# Minibinder design against an ABM domain-containing protein

The target was an ABM domain-containing protein from Actinomycetes.

Target sequence: MTVIATLELRLRPDRLDDAPAVLEEVLAETRAFPGNHGVEVLTDVEDPTHVTALERWESLEHDDAYRTWRAGDGQRPALAALLAAAPVLTRWSTSS

Starting binder: SLSEEERELLELLKRFLRELRERGRSSNSEAMEELIRMIEENADGSDDEEIFEELLKYFFSAI

Structure prediction before any mutation:
Amino acid sequence: MTVIATLELRLRPDRLDDAPAVLEEVLAETRAFPGNHGVEVLTDVEDPTHVTALERWESLEHDDAYRTWRAGDGQRPALAALLAAAPVLTRWSTSS
Amino acid sequence: SLSEEERELLELLKRFLRELRERGRSSNSEAMEELIRMIEENADGSDDEEIFEELLKYFFSAI
């Protein structure tokens, strides 16, 4: 079953200049991970500090394996340092 | 021992954890409550490195 993951971020306003490079590096790893079917970056049109990564995964198992890796060897403290608030992850199934 | 930058990140992650608990919206609430207990029992800071590692694991499992 295909899974969509939305990662909602609130960036520190004083880090907006360097946030794109860090985020691009992190999401490149996400896009390359087995089972990833793409990542779109959505920026709130009224608030440039409000960004959501919309990730498409082949299955829940693929997303679980990615998150396990991200929690270990895939930790990127530079991304966490850019945040003004706790990141929010929601996982969605699609229905037809 | 933690560097100054790591200590700043540790405090940021502790704040984020408290924020998540106040909202009651964590899908991994057992891990969150365990981390909160570890933080509360660490009044003298002796376990800062272990708590930092666990906070990183917690937050990056959701990234």

All structures and binding outcomes here were computed, and none was measured.

1. The first design carried K57->T/F60->W in the binder's third helix. K57 had grazed target A71 and Q75, while F60 lay against target R70, Q75, R76, P77 and A80. The predicted direction of binding was sharply downward. The model could not place this binder reliably, so no contacts explained the loss, and the starting binder remained the working design.

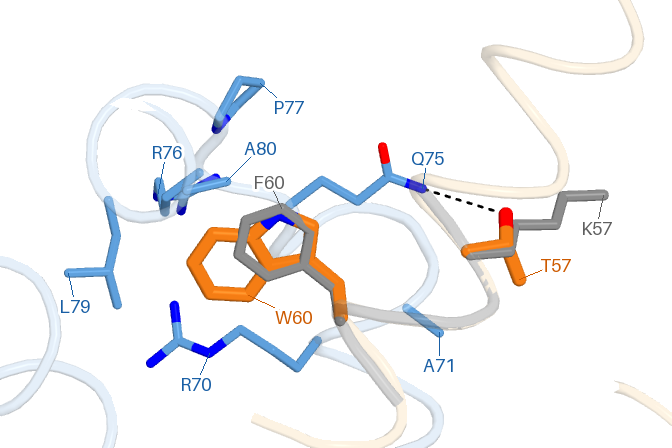
K57->T/F60->W near target R70, A71, Q75, R76 and P77, with old side chains in gray, new ones in orange and target residues in blue. Here and below, any dashes link polar atoms that lie close in one sampled model; the description keeps to bonds found in a majority of the models.

2. E19->N/F60->W paired the same tryptophan with a replacement in the first helix, where E19 had lightly touched target A85 and A86. Applied to the working design, the pair strongly disfavored predicted binding and was dropped. Again no reliable pose emerged. The shared tryptophan, perhaps too bulky for the site, was the likeliest cause, although it was never tested alone.

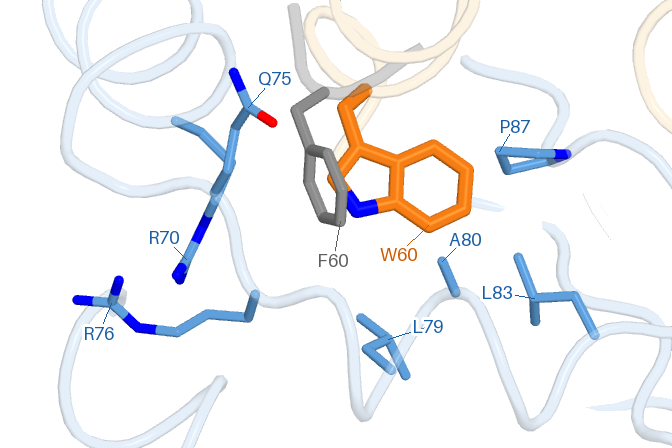
F60->W among target R70, Q75, R76, L79 and A80.

3. D47->N removed a charge from a binder loop residue that had no consistent contact with the target. It was predicted to be a wash and was not kept. The asparagine made no lasting contact either, which probably explained the result.

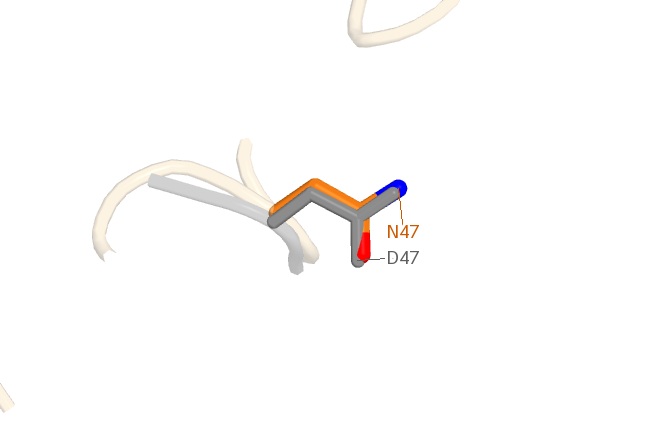
D47->N, with no target residue near enough to draw.

4. F16->W enlarged a first-helix ring that had rested on target L83, A84, A85 and A86. The computed outcome was a loss of binding, so F16 stayed. The tryptophan reached target A80 and P87 but left A84, and binder L9 and F60 both lost target A80. The larger ring may have pushed its neighbors away from this nonpolar patch.

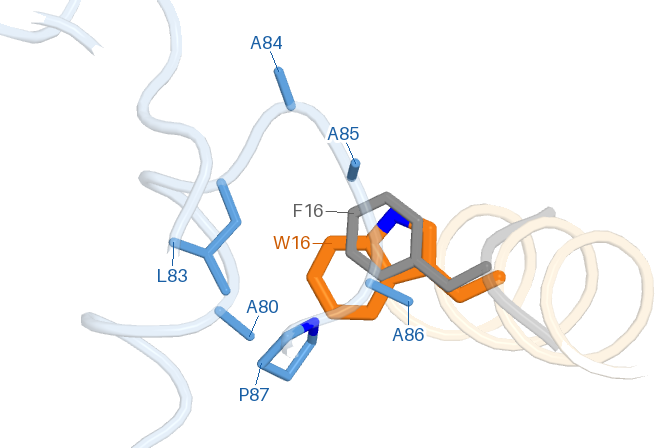
F16->W beside target A80 and L83 through P87.

5. F16->L put a smaller, aliphatic side chain against the same target stretch, L83 through A86. The expected effect was much weaker binding, and the design was set aside. Leucine held only target A84 and A85. Binder F59 gained target A86, but binder A62 lost target L89, and binder I63 lost its backbone hydrogen bond to target Y66. With both a larger and a smaller residue faring worse, phenylalanine appeared to match the space best.

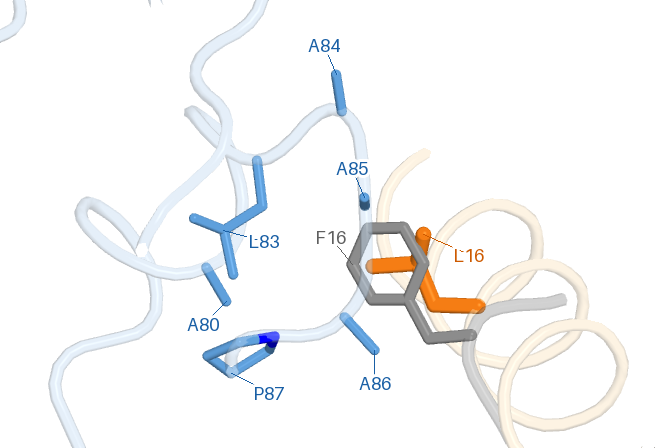
F16->L facing target A80 and L83 through P87.

6. A62->L lengthened a side chain at the end of the third helix, where alanine had sat against target L89. This made for a better predicted binder, which became the working design. Leucine only brushed target L7, R67 and L89. Elsewhere, binder R23 gained a hydrogen bond to the backbone of target A86 and binder F59 gained target A80 and L83, while binder L56 loosened from target Q75. The benefit may have come from a shift in how the whole binder sat.

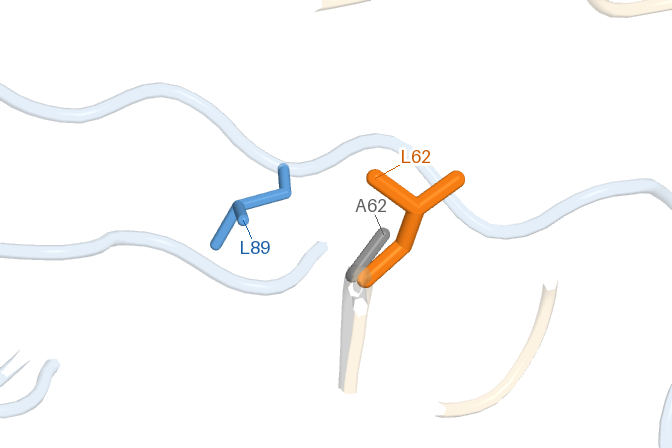
A62->L next to target L89.

7. R23->L/L56->I changed the first and third helices. R23 had lain against target A86 and hydrogen-bonded to its backbone, and L56 had skimmed target Q75. Predicted binding moved in neither direction, and the pair was not kept. Binder L23 only grazed target V88, but I56 packed against target Q75, and binder L62 engaged target R67 and L89. These gains plausibly offset the lost hydrogen bond and reduced packing by binder F59 and I63.

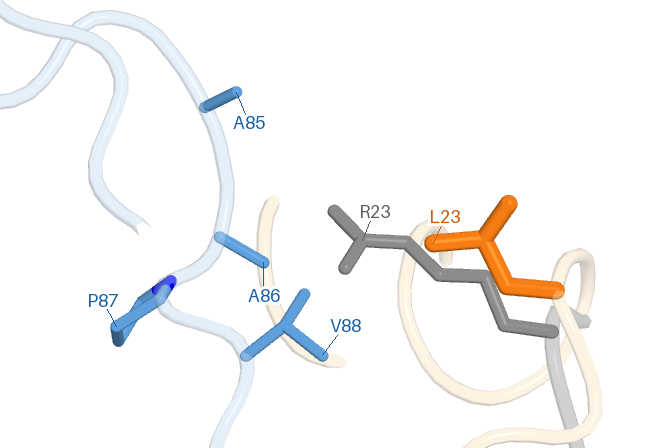
R23->L near target A85, A86, P87 and V88.

8. E19->M replaced a first-helix glutamate that now rested on target A86 and hydrogen-bonded to its backbone. Applied to the working design, it disfavored modelled binding and was discarded. Methionine touched target A85 instead, binder R23 lost its own bond to target A86, and binder F59 left target A80 and L83. An exposed backbone probably suited a polar partner better than a nonpolar one.

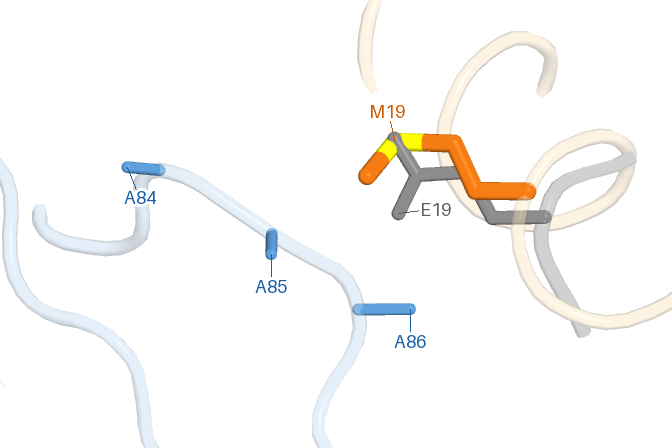
E19->M beside target A84, A85 and A86.

9. R25->Y/F59->W altered a loop arginine that had hydrogen-bonded to target T90 and a third-helix ring that had contacted target A80, L83 and P87. The pair was a predicted setback and was not adopted. Tyrosine lay on target V88 and bonded to the backbone of target L89. Tryptophan kept target P87 but traded A80 and L83 for A86, to which binder R23 no longer bonded. The larger ring may have fitted poorly, but neither replacement was isolated.

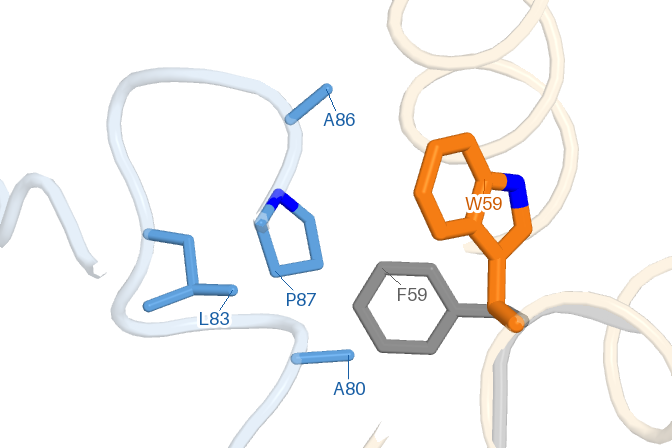
F59->W with target A80, L83, A86 and P87.

10. L62->Y/I63->W made the binder's last two residues aromatic. L62 had brushed target L7, R67 and L89, while I63 packed against target L7, R70 and P87 and made backbone hydrogen bonds to target Y66 and R67. The modelled outcome was a large loss of binding, and both were dropped. Tyrosine met target L89, and tryptophan reached target L7, L9, L23, V26, R70 and L79. However, the bond to target Y66 disappeared, and binder F59 left target A80 and L83. Accommodating the extra bulk may have cost more than the new contacts returned.

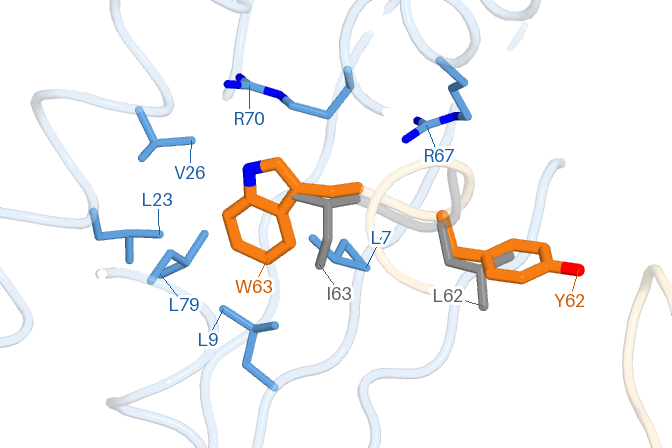
L62->Y/I63->W among target L7, L9, L23, V26, R67, R70 and L79.

11. L12->F/L62->K replaced two lightly engaged leucines: L12 in the first helix, near target A80, A81 and L83, and L62, near target L7, R67 and L89. The predicted effect was much weaker binding, so both leucines stayed. Phenylalanine settled on target L83 and A85, while lysine only grazed target L89. Binder K57 gained target A71, and binder I63 lost target R70. A charge beside the target's nonpolar L89 was one possible cause, though the phenylalanine could also have contributed.

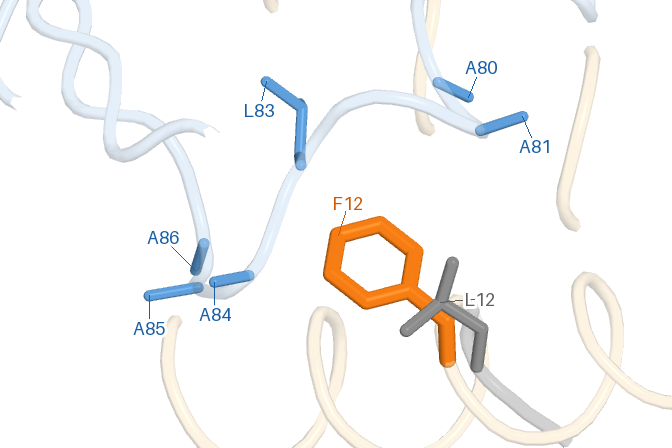
L12->F near target A80, A81 and L83 through A86.

12. S61->K changed a third-helix serine in slight contact with target R67, A71 and L89. Against the target, it made for an essentially unchanged binder in the prediction, and it was not kept. Lysine skimmed the same residues and target T68, while binder F59 and I63 lost some packing. The position seemed peripheral enough to accept a long, charged side chain.

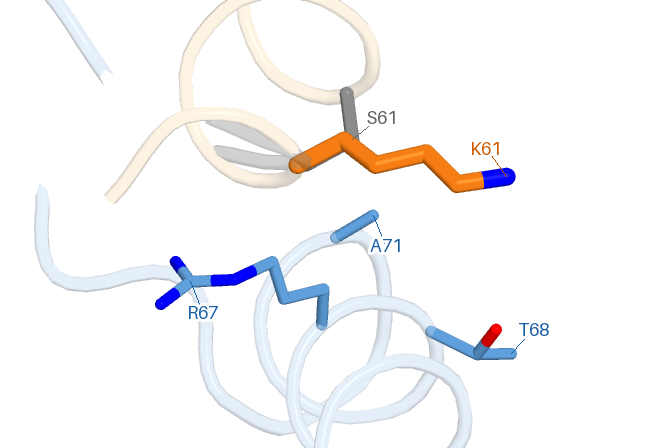
S61->K beside target R67, T68 and A71.

13. L62->Y/I63->R returned to the binder's tail, where L62 had lightly met target L7, R67 and L89, and I63 had nestled against target L7, R70 and P87. The direction of computed binding was steeply downward, and the design was dropped. No dependable pose was found. Arginine may have been unsuited to a largely nonpolar site, but the tyrosine, shared with design 10, was also suspect.

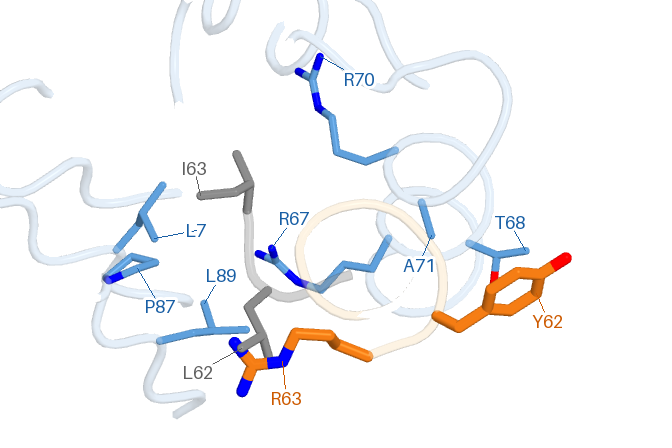
L62->Y/I63->R laid onto the working design's pose, near target L7, R67, R70, P87 and L89.

14. F60->R/L62->V replaced the ring lying on target R70, Q75, R76 and P77 and shortened the leucine near target L89. Applied to the working design, the pair heavily disfavored predicted binding and was rejected. The binder's placement was too uncertain to give contacts. Repulsion from target R70 and R76 was a plausible reason, although the valine's part remained unknown.

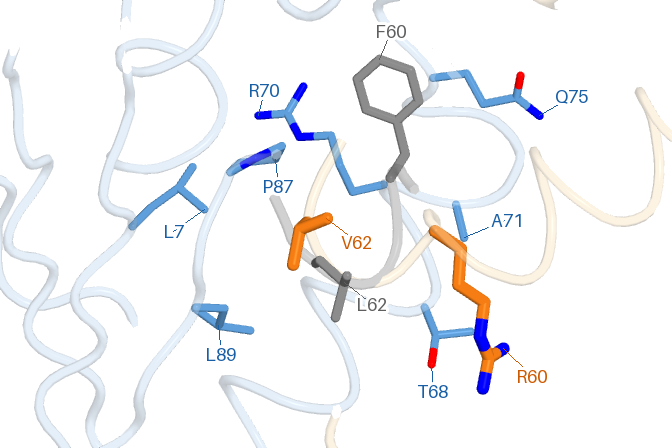
F60->R/L62->V with target L7, R70, Q75, P87 and L89.

15. R15->Q/F60->N changed a first-helix arginine that had grazed target A84, along with the ring on target R70, Q75, R76 and P77. The pair was a predicted improvement and became the working design. Glutamine made no persistent contact, whereas asparagine kept target R70 and Q75 and hydrogen-bonded to the backbone of target R76. Binder F16 gained target P87, binder L56 gained target P77, and binder S27 bonded to the backbone of target L89, although binder R23 and F59 lost the contacts gained in design 6. A small, neutral amide may have suited this polar site better than a ring or a positive charge, but neither replacement was tested alone.

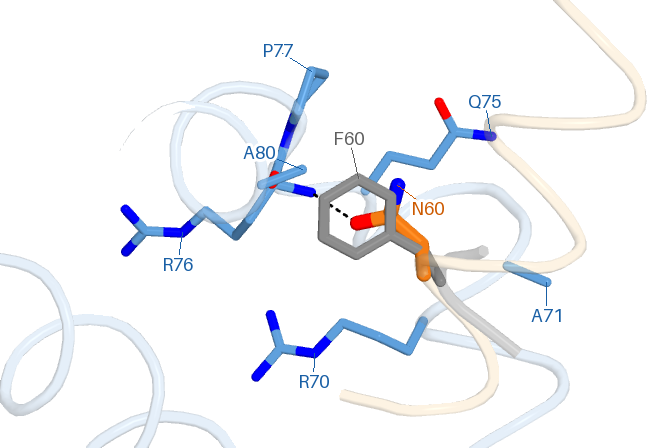
F60->N among target R70, Q75, R76 and P77.

16. R25->Q/K57->R changed a loop residue now only brushing target T90 and a third-helix residue resting on target A71. The computed outcome was no real change in binding, so the working design stood. Glutamine met target V88, and arginine kept target A71. The rest of the interface held, suggesting that both positions tolerated similar polar residues.

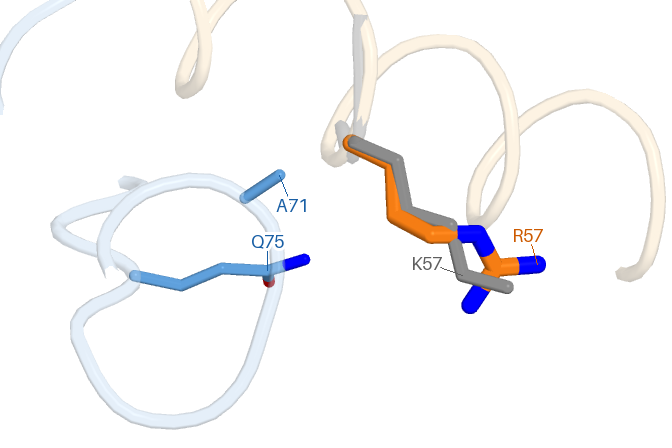
K57->R next to target A71 and Q75.

17. L62->E put an acid where leucine had packed against target L89 and made a backbone hydrogen bond to target R67. The expected effect was far weaker binding, and leucine was retained. Glutamate still touched target L89, but the bond to target R67 passed to binder I63, and binder S61 also met that arginine. Binder F16 lost target P87, and binder S27 lost its bond to target L89. A carboxylate against a hydrophobic side chain was probably costly, in line with the lysine in design 11.

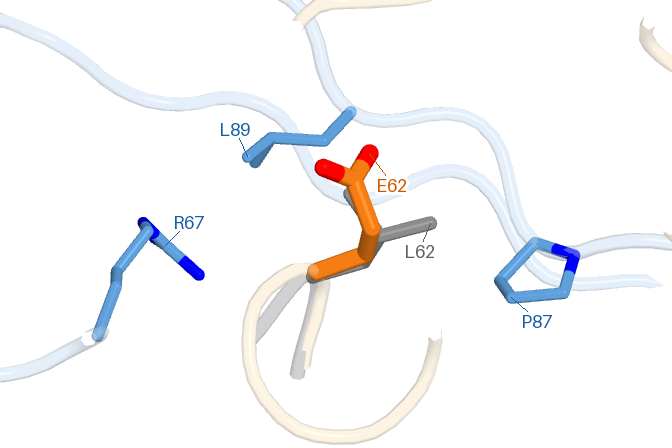
L62->E near target R67, P87 and L89.

18. R21->G/M32->F altered residues in the first and second helices, neither in regular contact with the target. In the model this made for a binder of about the same strength, and it was not carried forward. Neither new residue engaged the target, which likely explained the tolerance. Binder R23 gained target V88, while binder S27 lost its bond to target L89.

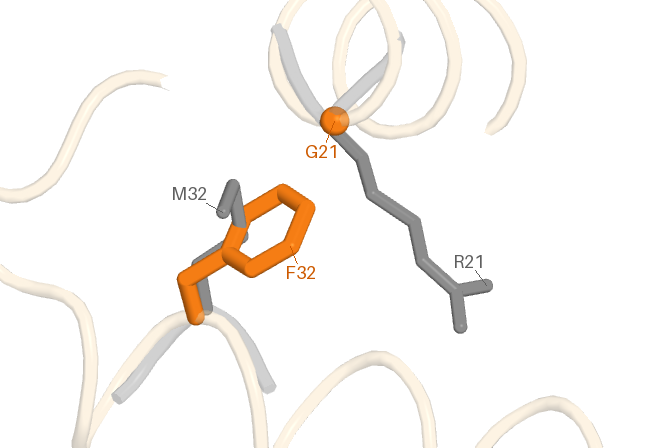
R21->G/M32->F, with no target residue within drawing range.

19. L13->P placed proline in the middle of the first helix, where leucine had only just reached target A80. Predicted binding went sharply downward, and the replacement was discarded. The model found no trustworthy pose. Proline lacks the backbone hydrogen that a helix needs, so it probably distorted the segment carrying binder F16 and E19.

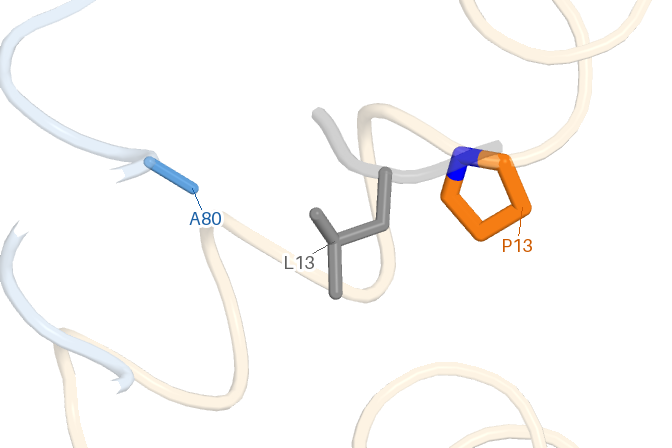
L13->P laid onto the working design's pose, beside target A80.

The best binder overall was design 15, which carried R15->Q/F60->N/A62->L and was predicted to bind far better than the starting binder, with a confidently modelled interface.

Final sequence: SLSEEERELLELLKQFLRELRERGRSSNSEAMEELIRMIEENADGSDDEEIFEELLKYFNSLI

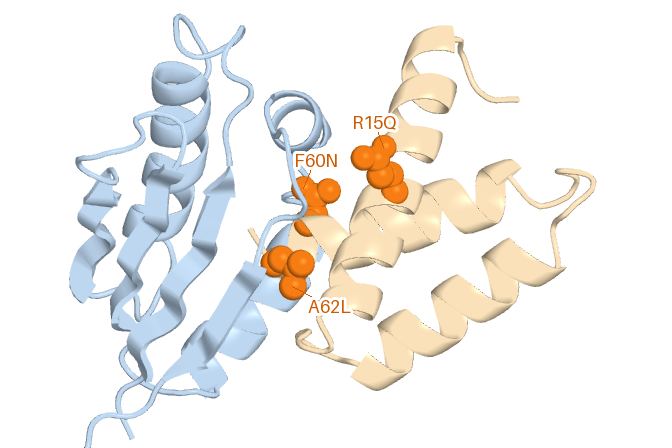
The whole final complex, with the target in pale blue, the binder in pale orange and the side chains of R15->Q/F60->N/A62->L as orange spheres.

The predictions favored a binder that covered the target's nonpolar surface with moderately sized side chains and hydrogen-bonded to the backbone nearby. On the first helix, this meant phenylalanine at 16 against target A80, L83 and A85 through P87, with L20 and a hydrogen-bonding glutamate at 19 meeting target A86. Binder S27 added a bond to the backbone of target L89.

On the third helix, binder L56, K57 and F59 rested on target P77, A71 and P87, respectively. The favored design had a small, neutral, polar residue at 60, introduced together with Q15, to reach the backbone of target R76. It had leucine at 62 against target L89 and isoleucine at 63 against target L7 and L79, with the tail's backbone bonded to target Y66 and R67.

The predictions disfavored a larger or smaller residue at binder position 16, methionine at 19, an acid at 62 and proline within the first helix. On the weaker evidence of paired replacements, they also argued against tryptophan at 59, 60 or 63, tyrosine at 62, and a positive charge at 60, 62 or 63.